A binder for this site had to cover a greasy patch of methionine, leucine and alanine side chains while accommodating the arginines, lysines and glutamate around it. Burying hydrocarbon is generally favorable, but taking water away from a charge is costly unless a partner takes its place. The site belonged to an HPr family phosphocarrier protein from Alphaproteobacteria.

The target's sequence was: MAAVTIQTGALGIKKKVLVTNARGLHARAAAKVVKLSEQFQCDITVRHGDQSASGKSMLDLLMLAATPGSEIEIEAHGADAVNAVDALAALVTRKFDEE

The starting design was a minibinder of 94 residues: SRKEVIENLKEVLEEFKEAVENGDDVFSFKQIIEVVDFLQKLVKDSSDDSDDSKESLKERVRRIAEEVDEQEEDDEGDIDDDIIDQLLDIAKEL

Structure prediction before any mutation:
């Protein structure tokens, strides 16, 4: 039986990913995160250090100040949380399509 | 700090302007509305030495907010480049 990929309650589905694009999580990158996050029916939180941001707010994401080399954590709660976390982590890994 | 927040906002608005000039659709009306709402809060919470200057900025941002809402409802228009220029001018006055 496949492992359950969606968590219930306060814990959610979490994945850590490294920011490696030259400009980090700047305005255009944040907008792409929001655009992708809006496709999912779940609560999305992005964390950097002690700061957290809604994955659906561009200004919140910018305030994380996730520069190149930063590790961020993507957490989602909801029916499609696994798909959301995987898609967002992939976006970060491919440098927000800025190559 | 408030100064850093304002500088970040100016950089966002410059990115908006560049995207509009290049026909790039990476930013949406939702992001522009988010910026306008944030500017309204900054102007409202501003510690001013001049009530007249603060009132002028509040009125300008309010008018821009109404215009952006009207453009979003229209669906036919791209974001007006003039709106982004006006937001930049307001941010520079903060």
């Amino acid at each position: 039986m496949a492992a359950v990929t969606i968590q219930t309650g306060a814990l959610g589905i979490k994945k850590k990913v490294l920011v490696t694009n030259a400009r980090g999580l700047h305005a255009r990158a944040a907008a792409k995160v929001v655009k992708l996050s809006e496709q999912f029916q779940c609560d999305i939180t992005v964390r950097h250090g002690d700061q957290s941001a809604s994955g659906k707010s561009m200004l919140d994401l910018l305030m994380l100040a996730a520069t190149p080399g930063s590790e961020i954590e993507i957490e989602a709660h909801g029916a499609d949380a696994v798909n959301a976390v995987d898609a967002l982590a992939a976006l970060v890994t491919r440098k927000f399509d800025e190559e | 700090s408030r100064k850093e927040v304002i500088e970040n906002l100016k950089e966002v608005l410059e990115e908006f302007k560049e995207a509009v000039e290049n026909g790039d659709d990476v930013f949406s009306f939702k992001q522009i509305i988010e910026v306008v709402d944030f500017l309204q809060k900054l102007v409202k919470d501003s510690s001013d030495d001049s009530d007249d200057s603060k009132e002028s900025l509040k009125e300008r941002v309010r008018r821009i907010a109404e215009e952006v809402d009207e453009q979003e409802e229209d669906d036919e228009g791209d974001i007006d480049d003039d709106i982004i220029d006006q937001l930049l001018d307001i941010a520079k006055e903060l």

Every structure, and every verdict on whether a swap strengthened, weakened or preserved binding, came from computation rather than measurement.

On the binder's first helix, Glu15 formed a salt bridge with target Arg23, and Phe16 rested on target Met58. In the following loop, Asp24 paired with target Arg28, while Val26 and Phe27 lay against the helix bearing that arginine. On the second helix, Lys30 paired with target Glu38, and Gln31, Glu34 and Phe38 met the target's stretch from Ser57 to Leu59. Each step made one or two swaps in the parent, the best binder design up to that point.

The first step combined Lys30→Ile with Glu34→Lys, and it came out behind in the prediction. Isoleucine had no charge to offer target Glu38 and hardly reached it. Binder Glu34 had accepted hydrogen bonds from target Ser57 and the backbone of Met58 and Leu59, whereas lysine, a donor, bonded to the backbone of target Lys56 instead. The first helix gained some contact and binder Phe27 lost some. Giving up the original polar pairings probably mattered, though the cost could not be divided between the swaps.

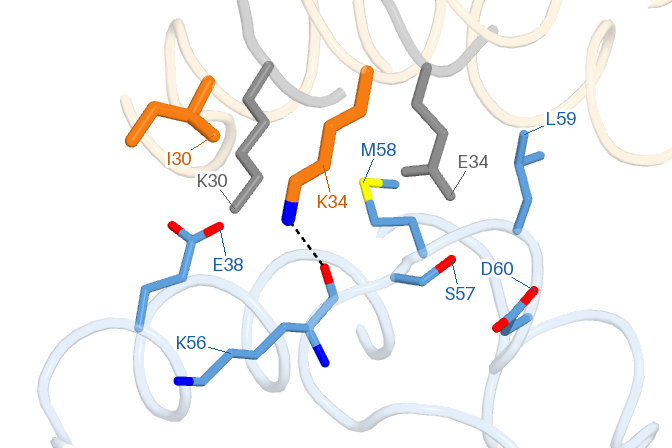
Lys30→Ile and Glu34→Lys are shown near target Glu38 and Lys56 through Asp60, with old side chains in gray, new ones in orange and target residues in blue. In every panel, a dashed line is a polar contact in that particular model; some don't hold up in repeat predictions, and the text doesn't count them.

Gln31→Leu with Asp74→Ile was predicted to be harmful. On the second helix, leucine kept the glutamine's contact with target Met58 and added Leu59, while position 74, on the third helix, had no lasting contact in either form. Elsewhere, binder Lys30 and Glu34 gained contacts, but Glu15, Phe16 and Val26 lost their packing against target Ala27, Met58 and Lys32, respectively. A local hydrophobic gain seemed to have come with a poorer overall fit.

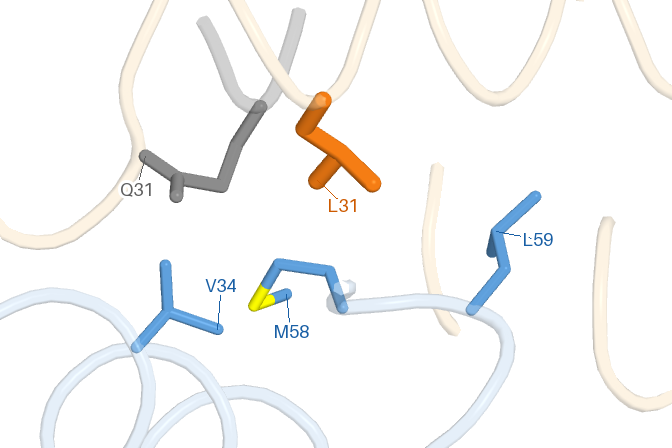
Gln31→Leu is shown with target Val34, Met58 and Leu59.

Val12→Thr, on the first helix, came out ahead in the prediction. Valine had only grazed target Ala27, Met58 and Leu62, but threonine settled against Ala27 and Leu62. One turn along, binder Glu15 gained packing and a hydrogen bond with target His26, plus a hydrogen bond to the backbone of Ala27. Threonine is shaped much like valine, with a hydroxyl replacing a methyl, and it may have suited this border between greasy and polar surface. The Thr12 design became the parent.

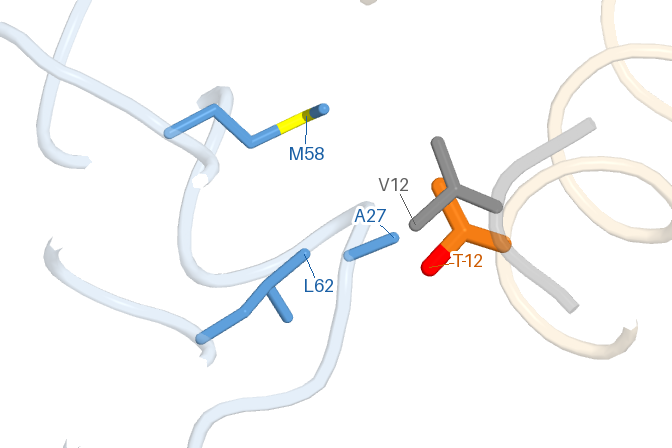
Val12→Thr is shown among target Ala27, Met58 and Leu62.

The loop swap Asp24→Tyr was predicted to be severely damaging. Aspartate had formed a salt bridge with target Arg28, which a bulky, neutral ring could not reproduce. The variant could not be placed reliably on the target, so its contacts were unknown, but loss of that charge pair was a plausible cause.

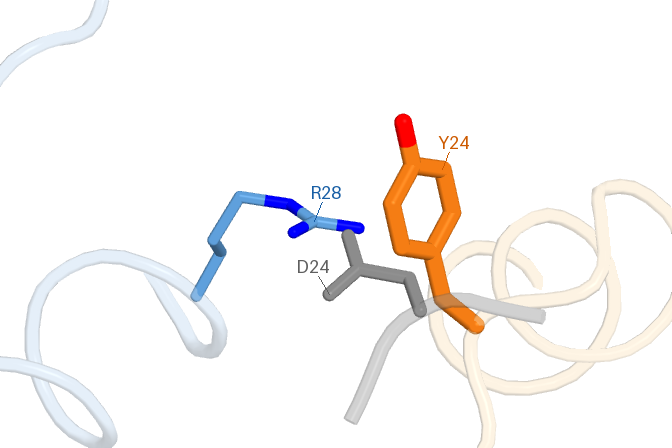
Asp24→Tyr is shown beside target Arg28, with the variant laid onto the parent's pose.

Next came Glu15→Gln with Phe16→Leu, which fell far behind in the prediction. The glutamate had engaged target Arg23, His26 and the backbone of Ala27 and Arg28. Glutamine, similar in size but uncharged, kept only packing against Ala27. Leucine lost the ring's hold on target Met58, and binder Thr12 slipped off target Ala27. Either the polar or the hydrophobic loss could have accounted for the result.

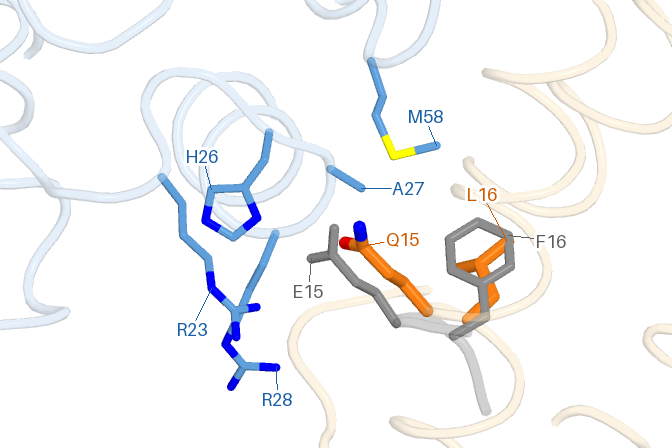
Glu15→Gln and Phe16→Leu are shown with target Arg23, His26, Ala27, Arg28 and Met58.

Pairing Phe16→Leu with Val35→Met was predicted to be very harmful. Leucine again failed to stay on target Met58. On the second helix, the new methionine did reach Met58, which valine had only brushed, and binder Gln31 gained target Ala31, although binder Phe38 lost target Met63. Touching Met58 from another direction apparently did not make up for the missing aromatic ring.

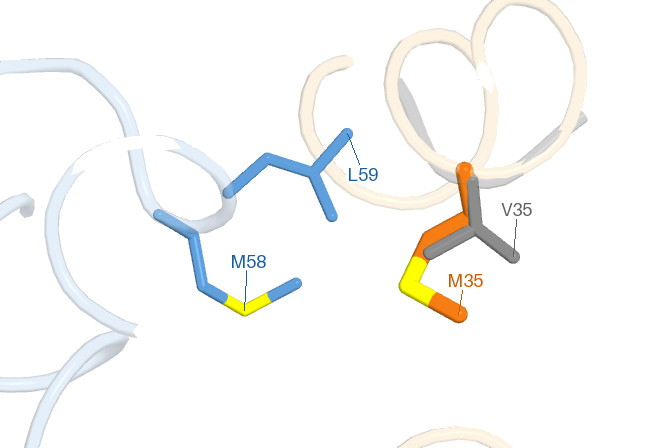
Val35→Met is shown beside target Met58 and Leu59.

Lys41→Arg, farther along the second helix, was predicted to be harmless. Neither side chain made lasting contact with the target, and the positive charge was preserved. With no clear gain, the swap was not carried forward.

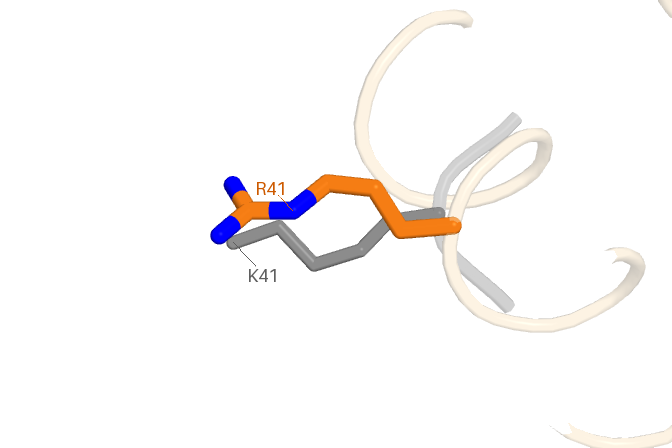
Lys41→Arg is shown with no target residue close enough to draw.

With Val5→Leu and Glu15→Ala, both on the first helix, the design came out behind in the prediction. The longer leucine lay against target Met63, which valine had scarcely reached. Alanine, however, gave up the glutamate's salt bridge and hydrogen bonds, leaving a faint touch on target Ala27. The added greasy contact seemed too little to pay for that polar network.

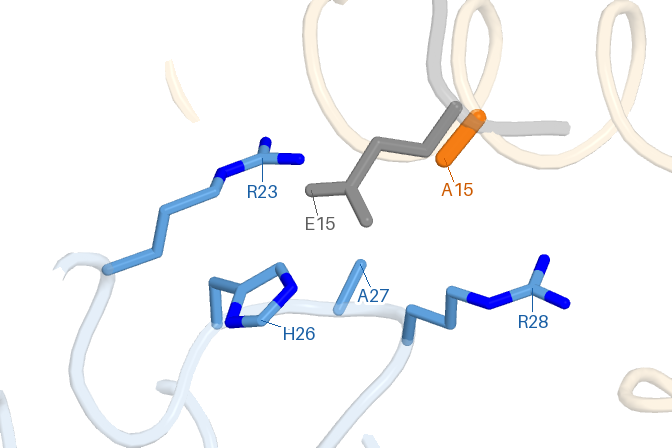
Glu15→Ala is shown with target Arg23, His26, Ala27 and Arg28.

Val26→Glu together with Phe27→Glu was predicted to be highly damaging. In the parent, these loop residues had covered target Ala27, Arg28, Ala31, Lys32 and Met58 between them, and the variant had no trustworthy bound arrangement. Acids might look attractive near arginine and lysine, but those side chains also have long hydrocarbon stems. The likely lesson was that this surface called for nonpolar cover despite its charges.

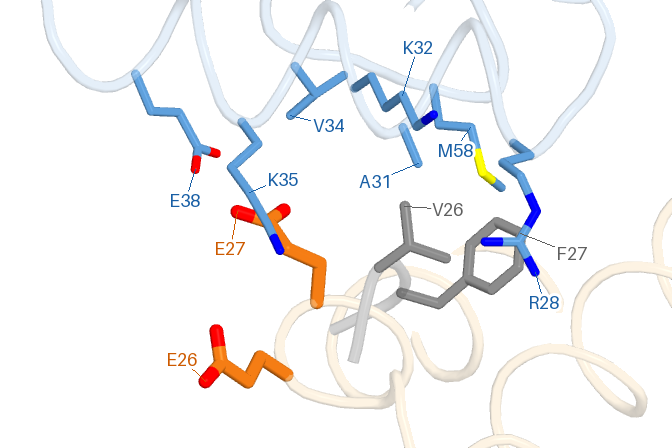
Val26→Glu and Phe27→Glu are laid onto the parent's pose near target residues including Arg28, Ala31, Lys32 and Met58.

On the binder's third helix, Glu59→Arg came out about level in the prediction. Neither residue engaged the target, which probably explained why even a charge reversal mattered so little. The parent stayed as it was.

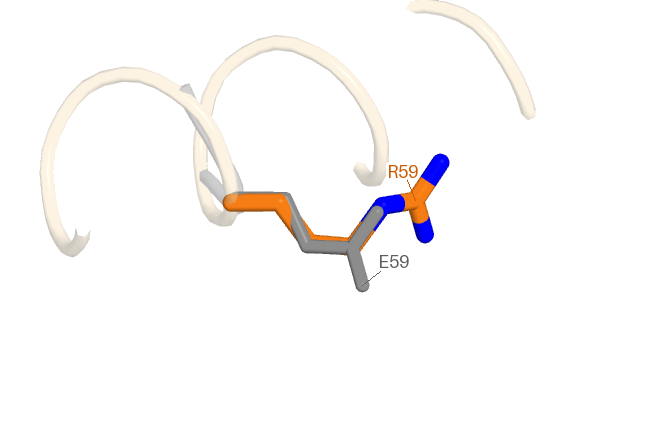
Glu59→Arg is shown without target residues, as none lay near enough.

Ile64→Ala, on the same helix, was predicted to be tolerated. The position made no persistent target contact before or after. Trimming a large hydrophobic side chain can destabilize a fold, so the result said little about stability, and the isoleucine was retained.

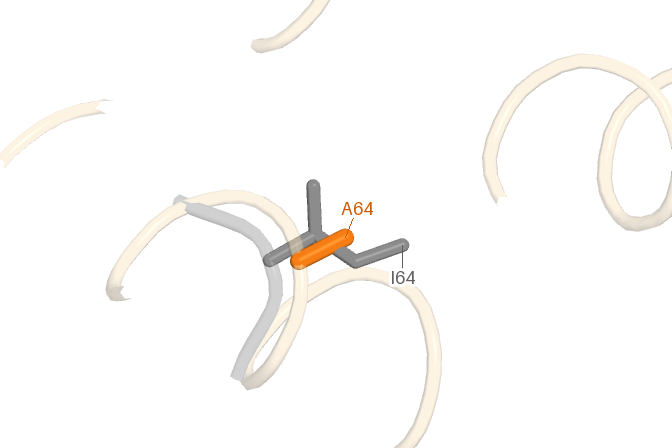
Ile64→Ala is shown, with the target too distant to be drawn.

For Asp52→Ala, the prediction was essentially unchanged. This loop residue had no regular partner on the target, so removing its charge broke no pairing across the interface. The swap was left out of the parent.

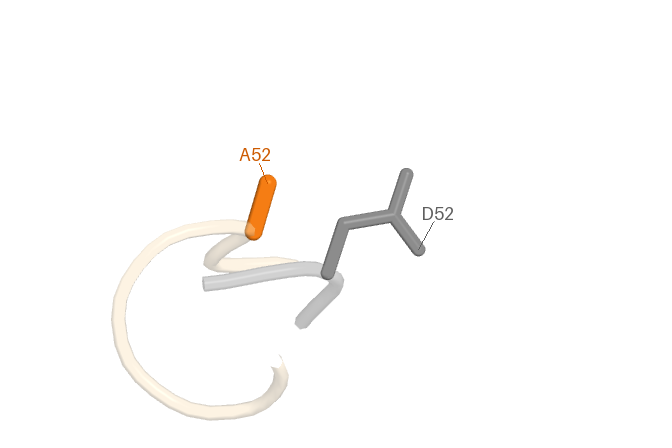
Asp52→Ala is shown with no target residue in drawing range.

Asn8→Met with Glu66→Lys was predicted to be advantageous. On the first helix, asparagine had made no sustained contact, whereas methionine reached target Leu59, Leu62 and Met63. A long, flexible, nonpolar side chain can mold itself to such a cluster. Position 66, on the third helix, stayed out of the interface, so Met8 was the likelier source of the gain, although neither swap was tested alone. Both joined Thr12 in the new parent.

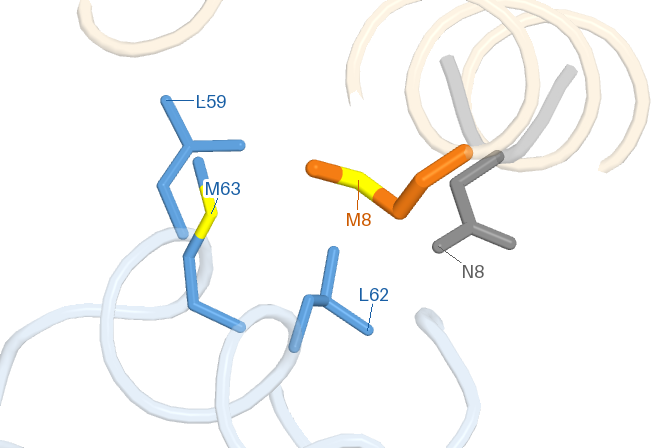
Asn8→Met is shown with target Leu59, Leu62 and Met63.

Against that parent, Glu14→Lys with Phe16→Met came out far behind in the prediction. Position 14, on the first helix, held no target contact in either form, and methionine at 16 still touched target Met58. Yet binder Thr12 lost target Leu62, and binder Glu15 lost its packing on target His26 and its bond to the Ala27 backbone. The rigid ring may have helped to seat the helix, though the charge reversal could also have contributed.

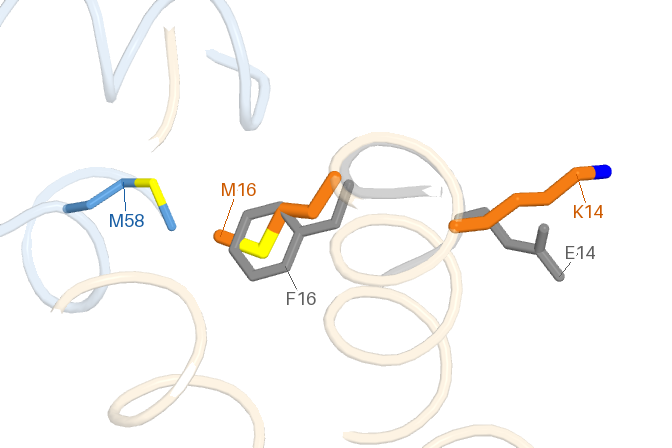
Glu14→Lys and Phe16→Met are shown with target Met58.

When Phe16→Met was combined with Lys41→Arg, the step was predicted to be strongly harmful. Methionine again met target Met58, and position 41 remained out of contact. Binder Glu15 no longer leaned on target His26, and binder Glu34 let go of target Ser57. Because Lys41→Arg alone had been neutral in the previous parent, suspicion fell on position 16, where merely touching Met58 appeared insufficient.

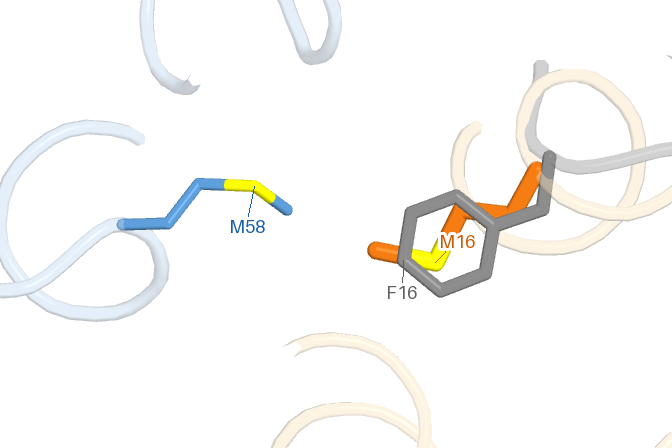
Phe16→Met is shown beside target Met58.

Glu15→Lys with Asp25→Leu put the design far behind in the prediction. Loop residue Asp25 had only skimmed target Lys35, whereas Glu15 had held the network around target Arg23 and His26. No dependable placement emerged, so the new contacts could not be read. In the old pose, lysine would have brought a positive charge toward an arginine and backbone NH groups, a likely mismatch.

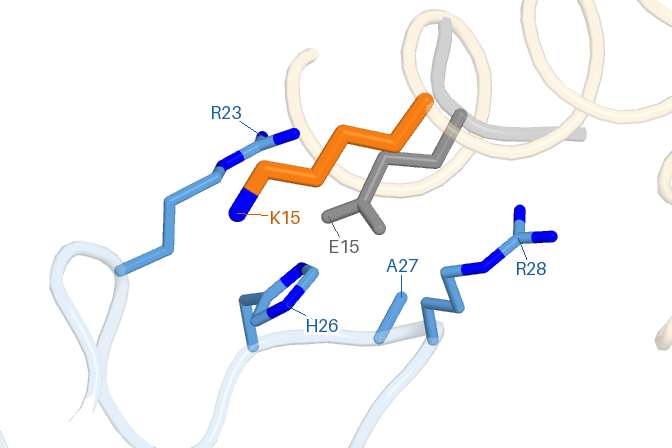
Glu15→Lys is laid onto the parent's pose beside target Arg23, His26, Ala27 and Arg28.

Lys30→Arg with Glu34→Trp was predicted to be very damaging. Arginine preserved the salt bridge to target Glu38. Tryptophan rested on target Leu59 but lost the glutamate's hydrogen bonds to Ser57 and the Met58 backbone, and binder Phe38 came away from target Met63. With the charge pair intact, the replacement of a carboxylate by a bulky ring looked the more probable cause.

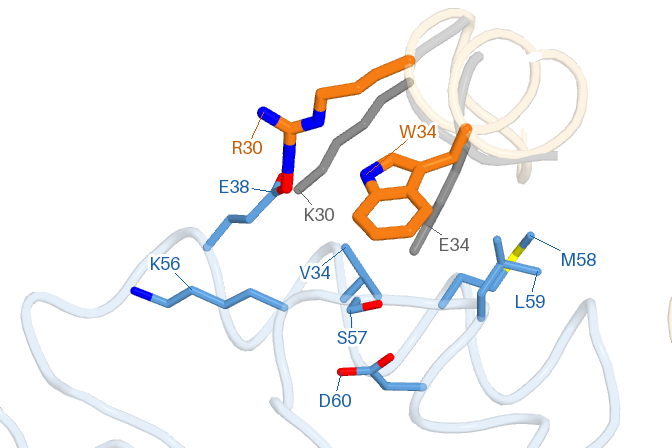
Lys30→Arg and Glu34→Trp are shown with target Val34, Glu38 and Lys56 through Asp60.

Phe27→Trp with Glu34→Lys trailed the parent by a wide margin in the prediction. The phenylalanine had fitted among target Ala27, Arg28, Ala31 and Met58, and the glutamate had bonded to target Ser57 and the Met58 backbone. The variant's position on the target was too uncertain to interpret. Crowding by the larger ring and loss of a hydrogen bond acceptor were both possible explanations.

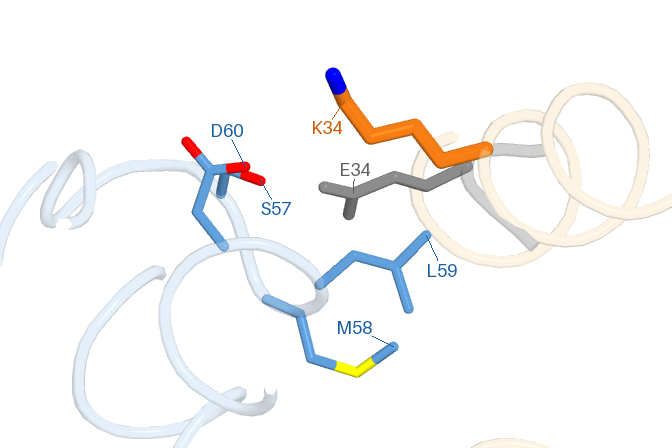
Glu34→Lys is laid onto the parent's pose near target Ser57, Met58, Leu59 and Asp60.

The best design overall therefore carried Val12→Thr, Asn8→Met and Glu66→Lys. It came out ahead of the starting design in the prediction, with a confidently modelled interface.

Its sequence was: SRKEVIEMLKETLEEFKEAVENGDDVFSFKQIIEVVDFLQKLVKDSSDDSDDSKESLKERVRRIAKEVDEQEEDDEGDIDDDIIDQLLDIAKEL

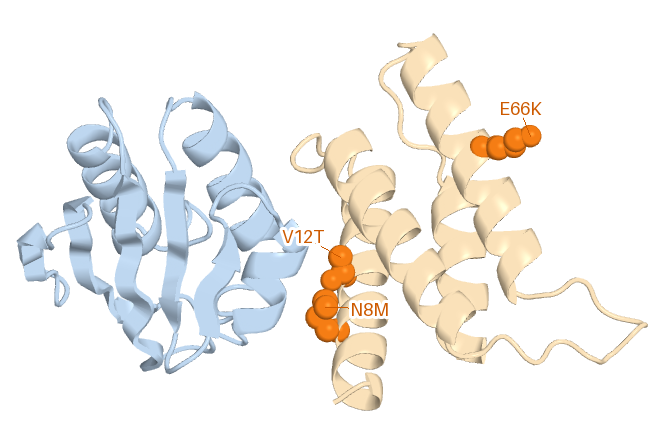
The whole final complex is shown with the target in pale blue, the binder in pale orange, and the side chains of binder Met8, Thr12 and Lys66 as orange spheres.

Taken together, the predictions favored a hydrophobic center bordered by well-placed carboxylates. On the binder, that meant phenylalanines at 16 and 27 against target Met58, with Val26 covering target Arg28 and Lys32. It meant a flexible nonpolar chain at position 8, joining binder Val5 and Phe38 over the target's cluster of Leu59, Leu62 and Met63, and a small threonine at 12 against target Ala27 and Leu62. Around that center, the favored design kept Glu15 for target Arg23, His26 and the adjoining backbone, Asp24 for target Arg28, Glu34 for target Ser57 and the Met58 backbone, and a positive charge at 30 for target Glu38.

The predictions argued against replacing those acids with neutral or positive side chains, exchanging Phe16 for leucine or methionine, and putting acids at 26 and 27, although much of that evidence came from paired swaps. Single swaps away from the interface made little difference. What the predictions favored was added packing that left the existing polar pairings and aromatic contacts in place.